Side-chain swaps in a minibinder against adenosylcobinamide amidohydrolase

The target was adenosylcobinamide amidohydrolase from Actinomycetes, or possibly one domain of it.

Target sequence: MTPSRPDRMIDAPEPIVGGPDEGSAMGSPGTRLPRQRGELLTRQEEGLGLHHLVWRLGPGWRACSSAVLGGGIGPRAWILNAQVPGGYPRLDPERHLAEIAAAEALDGSGAGLMTAADVTAYTAADDGGVTATVTSGLGVRGWAAVPAEGSALPQPPGTVNIVVTLPVALSDAAMVNAVATATEAKVQALLDAGLDCSGTPTDAVCVAAPDPGGHPGEPFAGPRSVWGARLARAVHRAVLESALRQA

Starting binder sequence: SRLFKAILGAGLWLNDLLRGLGVSEEEKDELPKKNAEAENAAENFLEFMYKHYKKNGLSKKEFAEQMKALAKFMEKEDREEFLKILKEFVKKQ

Predicted structure:
């Protein structure tokens, strides 16, 4: 049985080499990247080698996220998830992410996330055309609804950043629903890994999908909708794998 | 200062708090400049934060609880010093 569209591709690129210069069988190295998968890159900051993941989505995409830079819902041509040092000393993370994006020649609006976790240890999973990519540092973890007098000893810093890319457009409500579904799947995966927690204090989720334009988009992304179920499974698998490596 | 560096050690947690309080980029730029070498950096930081808590309609109790949460990121010696300063600051408000 063949799907009517490739599960991993969204608006175009067949598994051929990139863009206008793709007429040849030999695509250009480093210029053709899977839209739904992050490209792992390196940078130097003050003598320290750090890594980041980049998604070059291009025009016609939007995201719904809790990202530090470009959070909320709207058009986003790229996503960046950047490793920073633990004990991050700057107070301008949006500017910092914009600097990294500029160095990578990322044009237009984007969504930027930060993590102190080892970005080279990212995990990724696919399900029915949905891709989830996860970076996690689980040294400091817990439940969202701590008692008012509760305390956590936040050493070392932790975060779980989740990037989900879908091949179909979602309505505004479904974009928000997708973030909720991803969060639920994250918690399920952490519990399945044997961790008594819902995440860390600084977790973020970014859901990206084609912009519906003037069309309504898929109306649902809850865990029992077609796209929500695929999303939940992809996130669950990526988070579970990440958590088991660190447990 | 050592204590200001310890405050910044809350890292992304502190950055999220500042963003949630609506602290401007200009104010965030000036905070390290004023406090990098100041002996009273912790007091200056608490004044800055309390101003923003009041601006957001948040209580003195909420301010104190969040500064205690920030202190949990510090090494024991720094944490104890910061908490003493916090206690005196709250008494004066």
């Amino acid at each position: 049985m063949t799907p009517s569209r490739p599960d991993r591709m969204i608006d175009a690129p067949e598994p051929i080499v990139g863009g206008p210069d793709e007429g040849s069988a030999m695509g250009s190295p480093g210029t053709r990247l899977p839209r739904q998968r992050g490209e792992l890159l390196t940078r130097q900051e003050e003598g320290l080698g750090l890594h980041h993941l980049v998604w070059r989505l291009g025009p016609g995409w939007r995201a719904c996220s809790s990202a530090v830079l470009g959070g909320g819902i709207g058009p986003r041509a790229w996503i960046l998830n950047a490793q920073v040092p633990g004990g991050y000393p700057r107070l301008d993370p949006e500017r910092h992410l914009a600097e990294i994006a500029a160095a990578e020649a990322l044009d237009g609006s984007g969504a930027g996330l930060m993590t102190a976790a080892d970005v080279t240890a990212y995990t990724a999973a696919d399900d029915g055309g949905v891709t989830a990519t996860v970076t996690s540092g689980l040294g400091v973890r817990g439940w969202a609804a701590v008692p008012a007098e509760g305390s956590a000893l936040p050493q070392p810093p932790g975060t779980v950043n989740i990037v989900v890319t879908l091949p179909v457009a979602l309505s505004d409500a479904a974009m928000v629903n997708a973030v909720a579904t991803a969060t639920e799947a994250k918690v399920q995966a952490l519990l399945d890994a044997g961790l008594d927690c819902s995440g860390t204090p600084t977790d973020a989720v970014c859901v990206a999908a084609p912009d519906p334009g003037g069309h309504p988009g898929e109306p649902f992304a809850g865990p029992r909708s077609v796209w929500g179920a695929r999303l939940a499974r992809a996130v669950h698998r990526a988070v579970l794998e990440s958590a088991l490596r660190q447990a | 200062s050592r204590l200001f560096k310890a405050i910044l050690g809350a890292g992304l947690w502190l950055n999220d708090l500042l963003r949630g309080l609506g602290v401007s980029e200009e104010e965030k730029d000036e905070l390290p400049k004023k406090n990098a070498e100041a002996e009273n950096a912790a007091e200056n930081f608490l004044e800055f934060m309390y101003k923003h808590y009041k601006k957001n309609g948040l209580s003195k109790k909420e301010f104190a609880e969040q500064m205690k949460a920030l202190a949990k990121f510090m090494e024991k010696e720094d944490r104890e010093e910061f908490l003493k300063i916090l206690k005196e600051f709250v008494k004066k408000q």

Every structure and every effect on binding described here came from computation, and none was measured in an experiment.

The first variant put tyrosine in place of Leu18, in the binder's second helix, and ranked lower than the starting design, which remained the baseline. Neither could be placed reliably on the target, so contacts could not explain the difference.

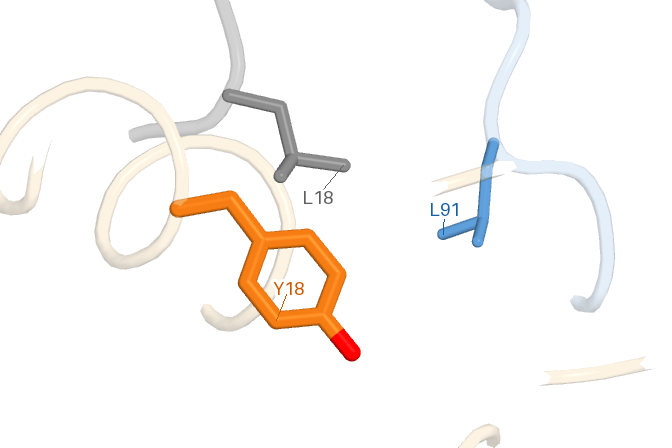
Tyrosine (orange) in place of binder Leu18 (gray), with target Leu91 in blue. Dashes in these pictures mark polar contacts in a single prediction; the discussion ignores those that don't recur across predictions.

With methionine in place of Asn15 in the second helix and serine in place of Lys72 in the fifth, the binder came out behind in the prediction. The swaps removed an amide and a positive charge, but the binding mode stayed uncertain and neither could be blamed individually.

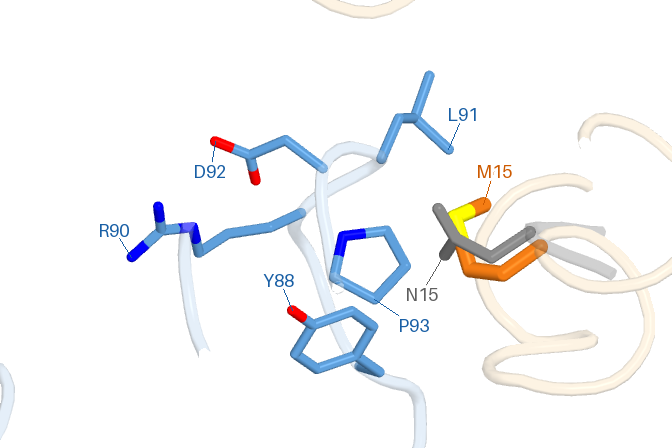
Methionine in place of binder Asn15, with target Tyr88 and Arg90 to Pro93.

Phenylalanine in place of both Leu12 and Leu14, in the binder's second helix, weakened the modelled interaction. Both positions stayed hydrophobic while gaining bulk, though no dependable complex showed whether crowding was the cause.

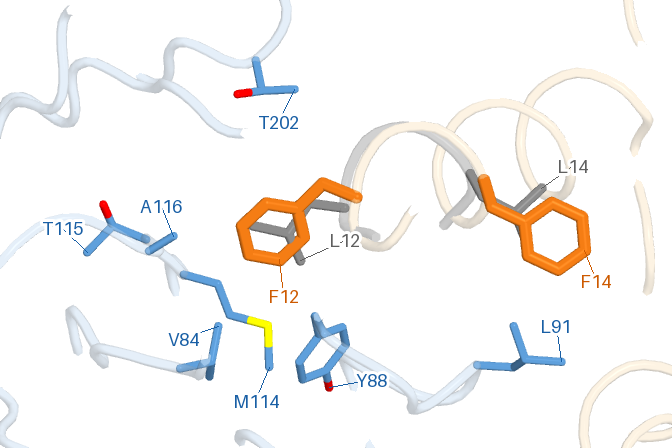
Phenylalanines in place of binder Leu12 and Leu14, with target residues including Val84, Tyr88, Leu91 and Met114.

Glutamate in place of Lys28, in the third helix, was expected to give a weaker binder. The swap reversed a charge, but the binder's position was too uncertain to tie the loss to a contact.

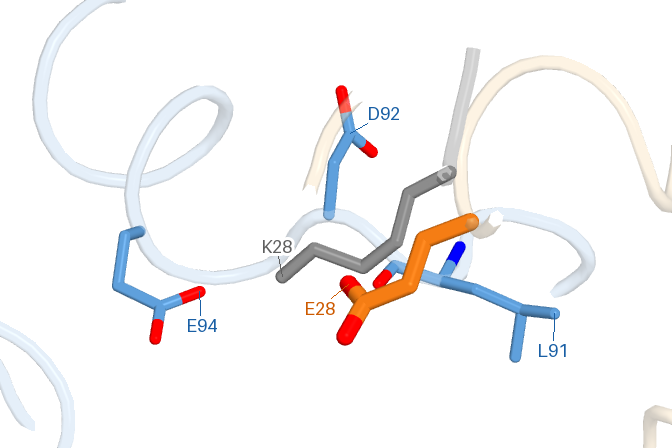
Glutamate in place of binder Lys28, with target Leu91, Asp92 and Glu94.

Isoleucine in place of Phe73, in a binder loop, left the ranking essentially unchanged. Trading the aromatic ring for a branched aliphatic group did not settle the binding mode, and the swap was not kept.

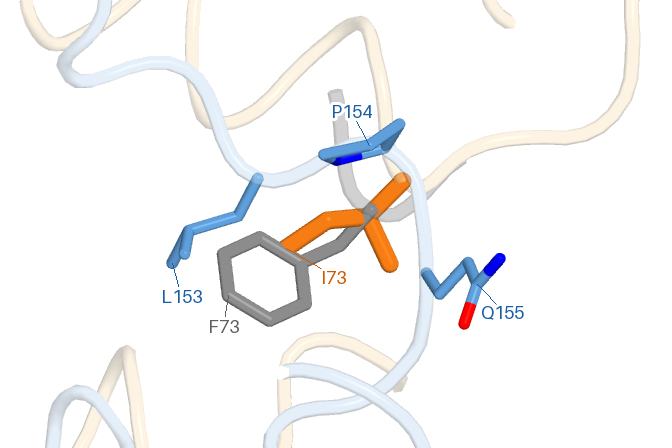
Isoleucine in place of binder Phe73, with target Leu153, Pro154 and Gln155.

A variant with methionine in place of the binder's Lys28 ranked lower. Removing this positive charge, like reversing it, was therefore unfavorable, again without a trustworthy structure to say why.

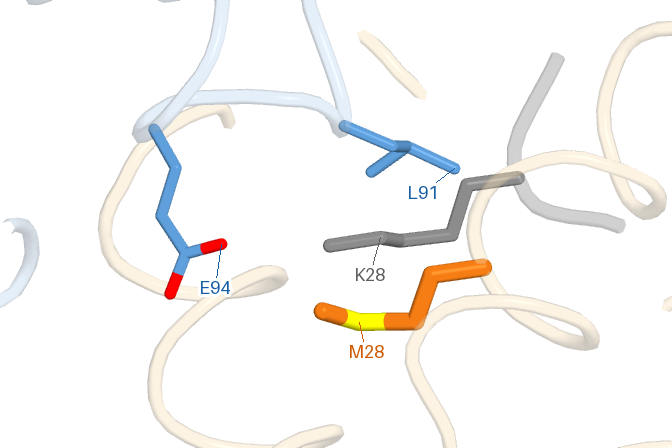
Methionine in place of binder Lys28, with target Leu91 and Glu94.

Glutamine in place of Glu25, in the binder's third helix, made the modelled interaction much stronger, and this variant became the baseline. The binder now had a defined position, in which Gln25 formed a hydrogen bond to the backbone of target Leu91 and rested against target Asp92. Glutamine is about the size of glutamate, but it is neutral and can donate hydrogen bonds. The swap probably relieved repulsion near the acidic aspartate while supplying a partner for the backbone.

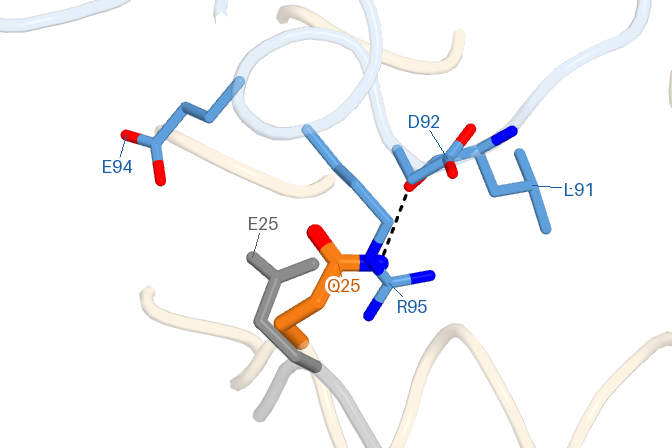
Glutamine in place of binder Glu25, with target Leu91, Asp92, Glu94 and Arg95.

Tyrosine in place of Asp29 in the third helix, together with methionine in place of Lys72, put the binder far behind in the prediction. Asp29 had formed a salt bridge with target Arg95, whereas the uncharged tyrosine only lay against target Asp92 and Arg95. Binder Gln25 also lost its hydrogen bond and its packing. Position 72 went from grazing target Leu153 to resting on Pro154, and the binder's Leu14, Leu18 and Lys28 reached target Leu91. The added packing apparently could not replace the polar contacts, although the effects of the two swaps were not separated.

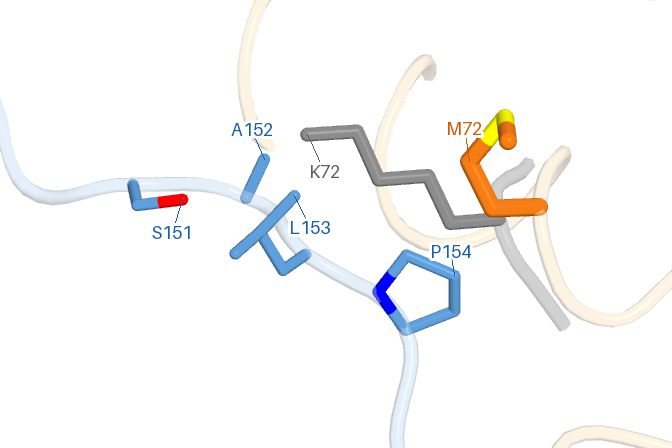
Methionine in place of binder Lys72, with target Ser151 to Pro154.

The variant carrying histidine in place of the binder's Gln25 ranked far lower. Histidine sat against target Glu94, giving up the backbone hydrogen bond to Leu91 and the contact with Asp92. This suggested that lacking a negative charge was not enough here, and that the reach of glutamine's flexible amide mattered too.

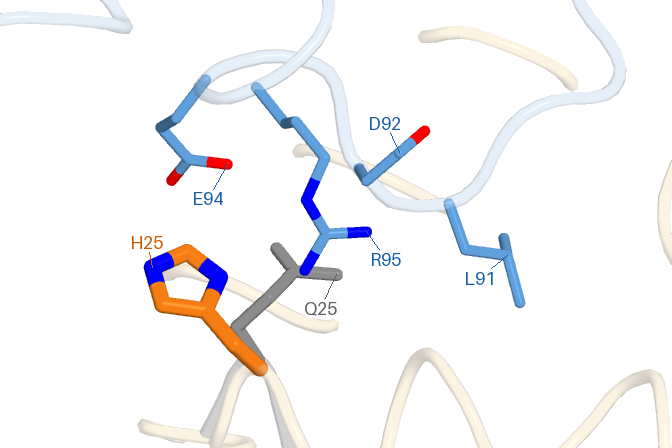
Histidine in place of binder Gln25, with target Leu91, Asp92, Glu94 and Arg95.

Tyrosine in place of Leu31, in the binder's third helix, came out about level with the baseline and was not retained. The leucine had leaned on target Leu91, while the tyrosine found no lasting partner on the target. Binder Leu18 picked up a contact with Leu91, so the lost packing may have been either compensated or dispensable.

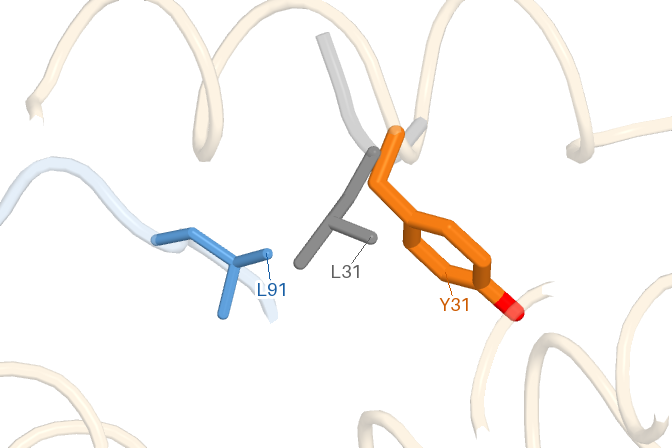
Tyrosine in place of binder Leu31, with target Leu91.

Isoleucine in place of Leu8 in the first helix and glutamine in place of Leu12 were together expected to make a weaker binder. Position 8 kept its contact with target Leu91 and added Pro89. Leu12 had nestled among target Val84, Tyr88, Met114 and Thr115, but the glutamine met only Thr202. A polar amide suits that largely hydrophobic patch poorly, a plausible cause that this paired variant could not isolate. A new salt bridge from binder Arg19 to target Glu94 did not make up the loss.

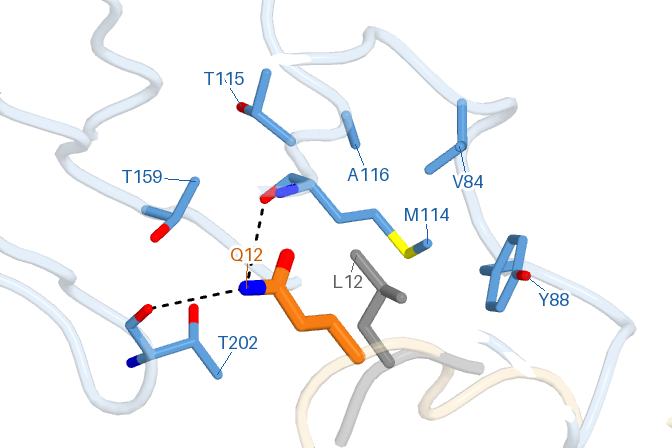
Glutamine in place of binder Leu12, with target residues including Val84, Tyr88, Met114, Thr115 and Thr202.

When the binder received histidine in place of Asn15, proline in place of Gln25 and glutamine in place of Asp29, the modelled interaction became much weaker. The complex could no longer be predicted with confidence. In the baseline, Asn15 had hydrogen-bonded to the backbone of target Arg90 and touched Leu91 and Pro93, so each swap replaced a residue making a polar link to the same target segment. Proline may also have disturbed the third helix.

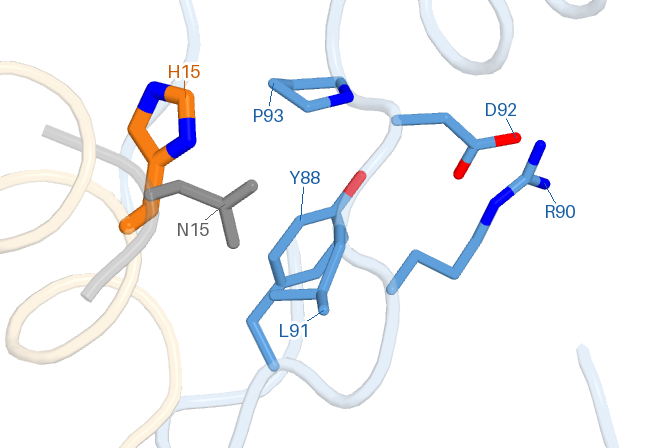
Histidine in place of binder Asn15, with target Tyr88 and Arg90 to Pro93.

Serine in place of Asn15 and threonine in place of Gln25 left the binder far behind in the prediction. Its placement again became unreliable, even with its Asp29 intact. Both new side chains can form hydrogen bonds, but they may have been too short to reach the target backbone as the amides had.

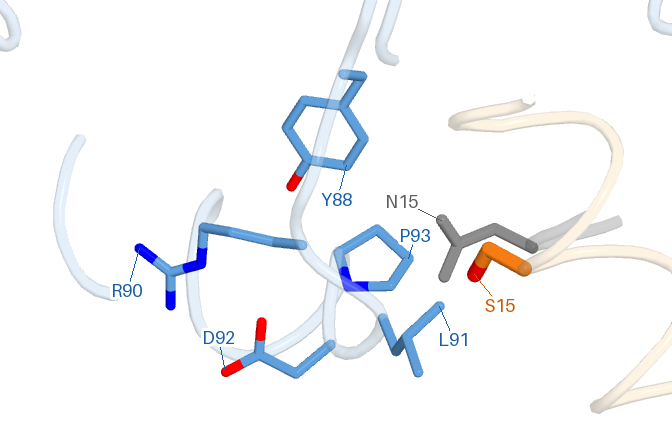
Serine in place of binder Asn15, with target Tyr88 and Arg90 to Pro93.

On its own, tryptophan in place of the binder's Asn15 ranked far lower. The large ring still touched target Leu91 and Pro93 but made no hydrogen bond to the Arg90 backbone. Nearby packing shifted: binder Leu12 exchanged target Val84 for Pro93, and binder Leu14 and Leu18 met target Leu91 as Leu31 left it. The position seemed to need a compact hydrogen-bonding group more than extra hydrophobic surface.

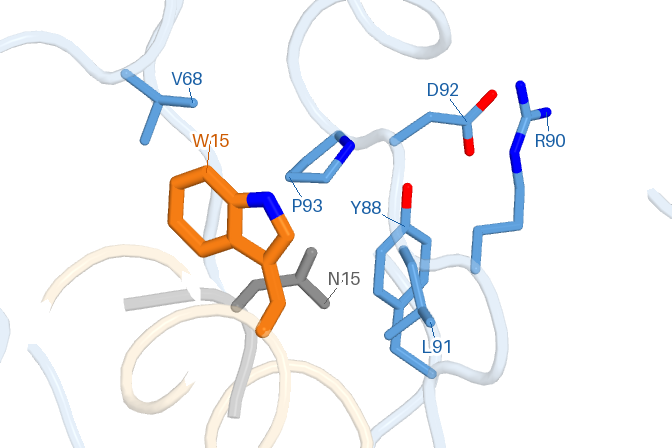
Tryptophan in place of binder Asn15, with target Val68, Tyr88 and Arg90 to Pro93.

Alanine in place of both Trp13 and Asp16 in the second helix, with glycine in place of Ala42 in the fourth, was expected to give a stronger binder. All three swaps joined Gln25 in the baseline. Trp13 had made no persistent target contact, and Ala13 brushed target Leu153 and Gln155. Asp16 had rested on target Thr202, whereas Ala16 only skimmed it and Leu153. Position 42 had no stable contact in either form. Elsewhere, binder Leu12 gained packing with target Ala116, Leu14 with target Leu91, and Asn15 with target Tyr88. Smaller side chains may have let the second helix settle closer, but no single swap could be credited.

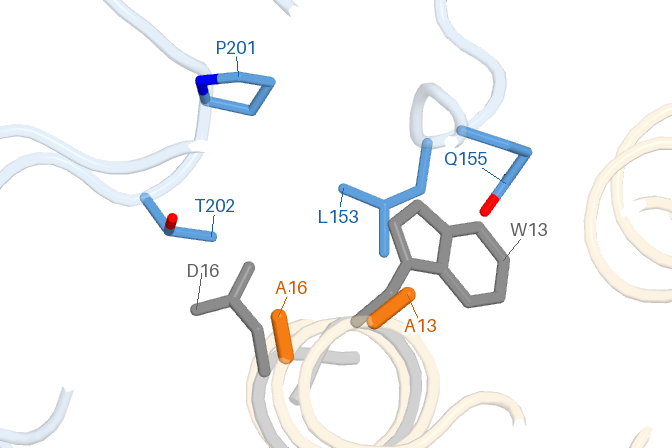
Alanines in place of binder Trp13 and Asp16, with target Leu153, Gln155, Pro201 and Thr202.

With aspartate in place of Glu65 in the fifth helix and asparagine in place of Phe73, the binder came out ahead in the prediction, and both swaps were kept. Position 65 stayed peripheral, adding a faint contact with target Glu149 to one with Ala152. Phe73 had lain against target Gln155 and Pro156, whereas Asn73 hydrogen-bonded to the Gln155 backbone. Binder Leu12 gained packing with target Pro157 and Ala13 with target Gln155, while Leu31 lost target Leu91. The new hydrogen bond was a plausible source of the gain, consistent with isoleucine having offered nothing at position 73 in the starting design, but asparagine was not tested alone.

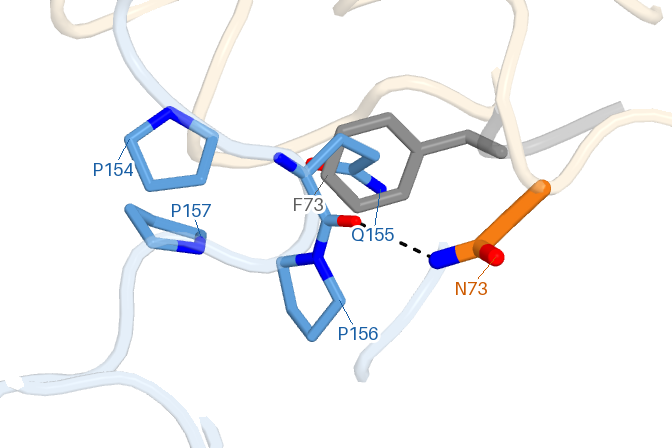
Asparagine in place of binder Phe73, with target Pro154 to Pro157.

This variant was the best overall, carrying Ala13, Ala16, Gln25, Gly42, Asp65 and Asn73. It ranked far higher than the starting design, and its interface was predicted with confidence.

Final binder sequence: SRLFKAILGAGLALNALLRGLGVSQEEKDELPKKNAEAENAGENFLEFMYKHYKKNGLSKKEFADQMKALAKNMEKEDREEFLKILKEFVKKQ

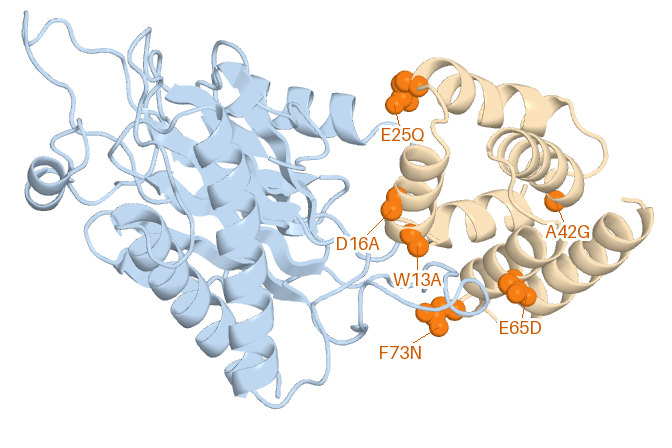
The whole final complex, with the target in pale blue, the binder in pale orange and side chains that differ from the start as orange spheres.

Overall, the predictions favored neutral amides that could hydrogen-bond to the backbone of target loops: binder Gln25 to Leu91, Asn15 to Arg90 and, less certainly, Asn73 to Gln155. Binder Gln66, which was never varied, bonded similarly to target Leu153. On the evidence of combined swaps, they also favored an acidic residue at binder position 29 facing target Arg95, leucine at 12 against target Val84, Tyr88 and Met114, and small side chains at 13 and 16. The binder's nonpolar Leu8, Leu14 and Pro32 completed the packing around target Leu91. The predictions disfavored glutamate or histidine at 25, bulk at 15, short hydroxyl side chains at both together, and extra packing gained at the cost of the backbone hydrogen bonds or the salt bridge.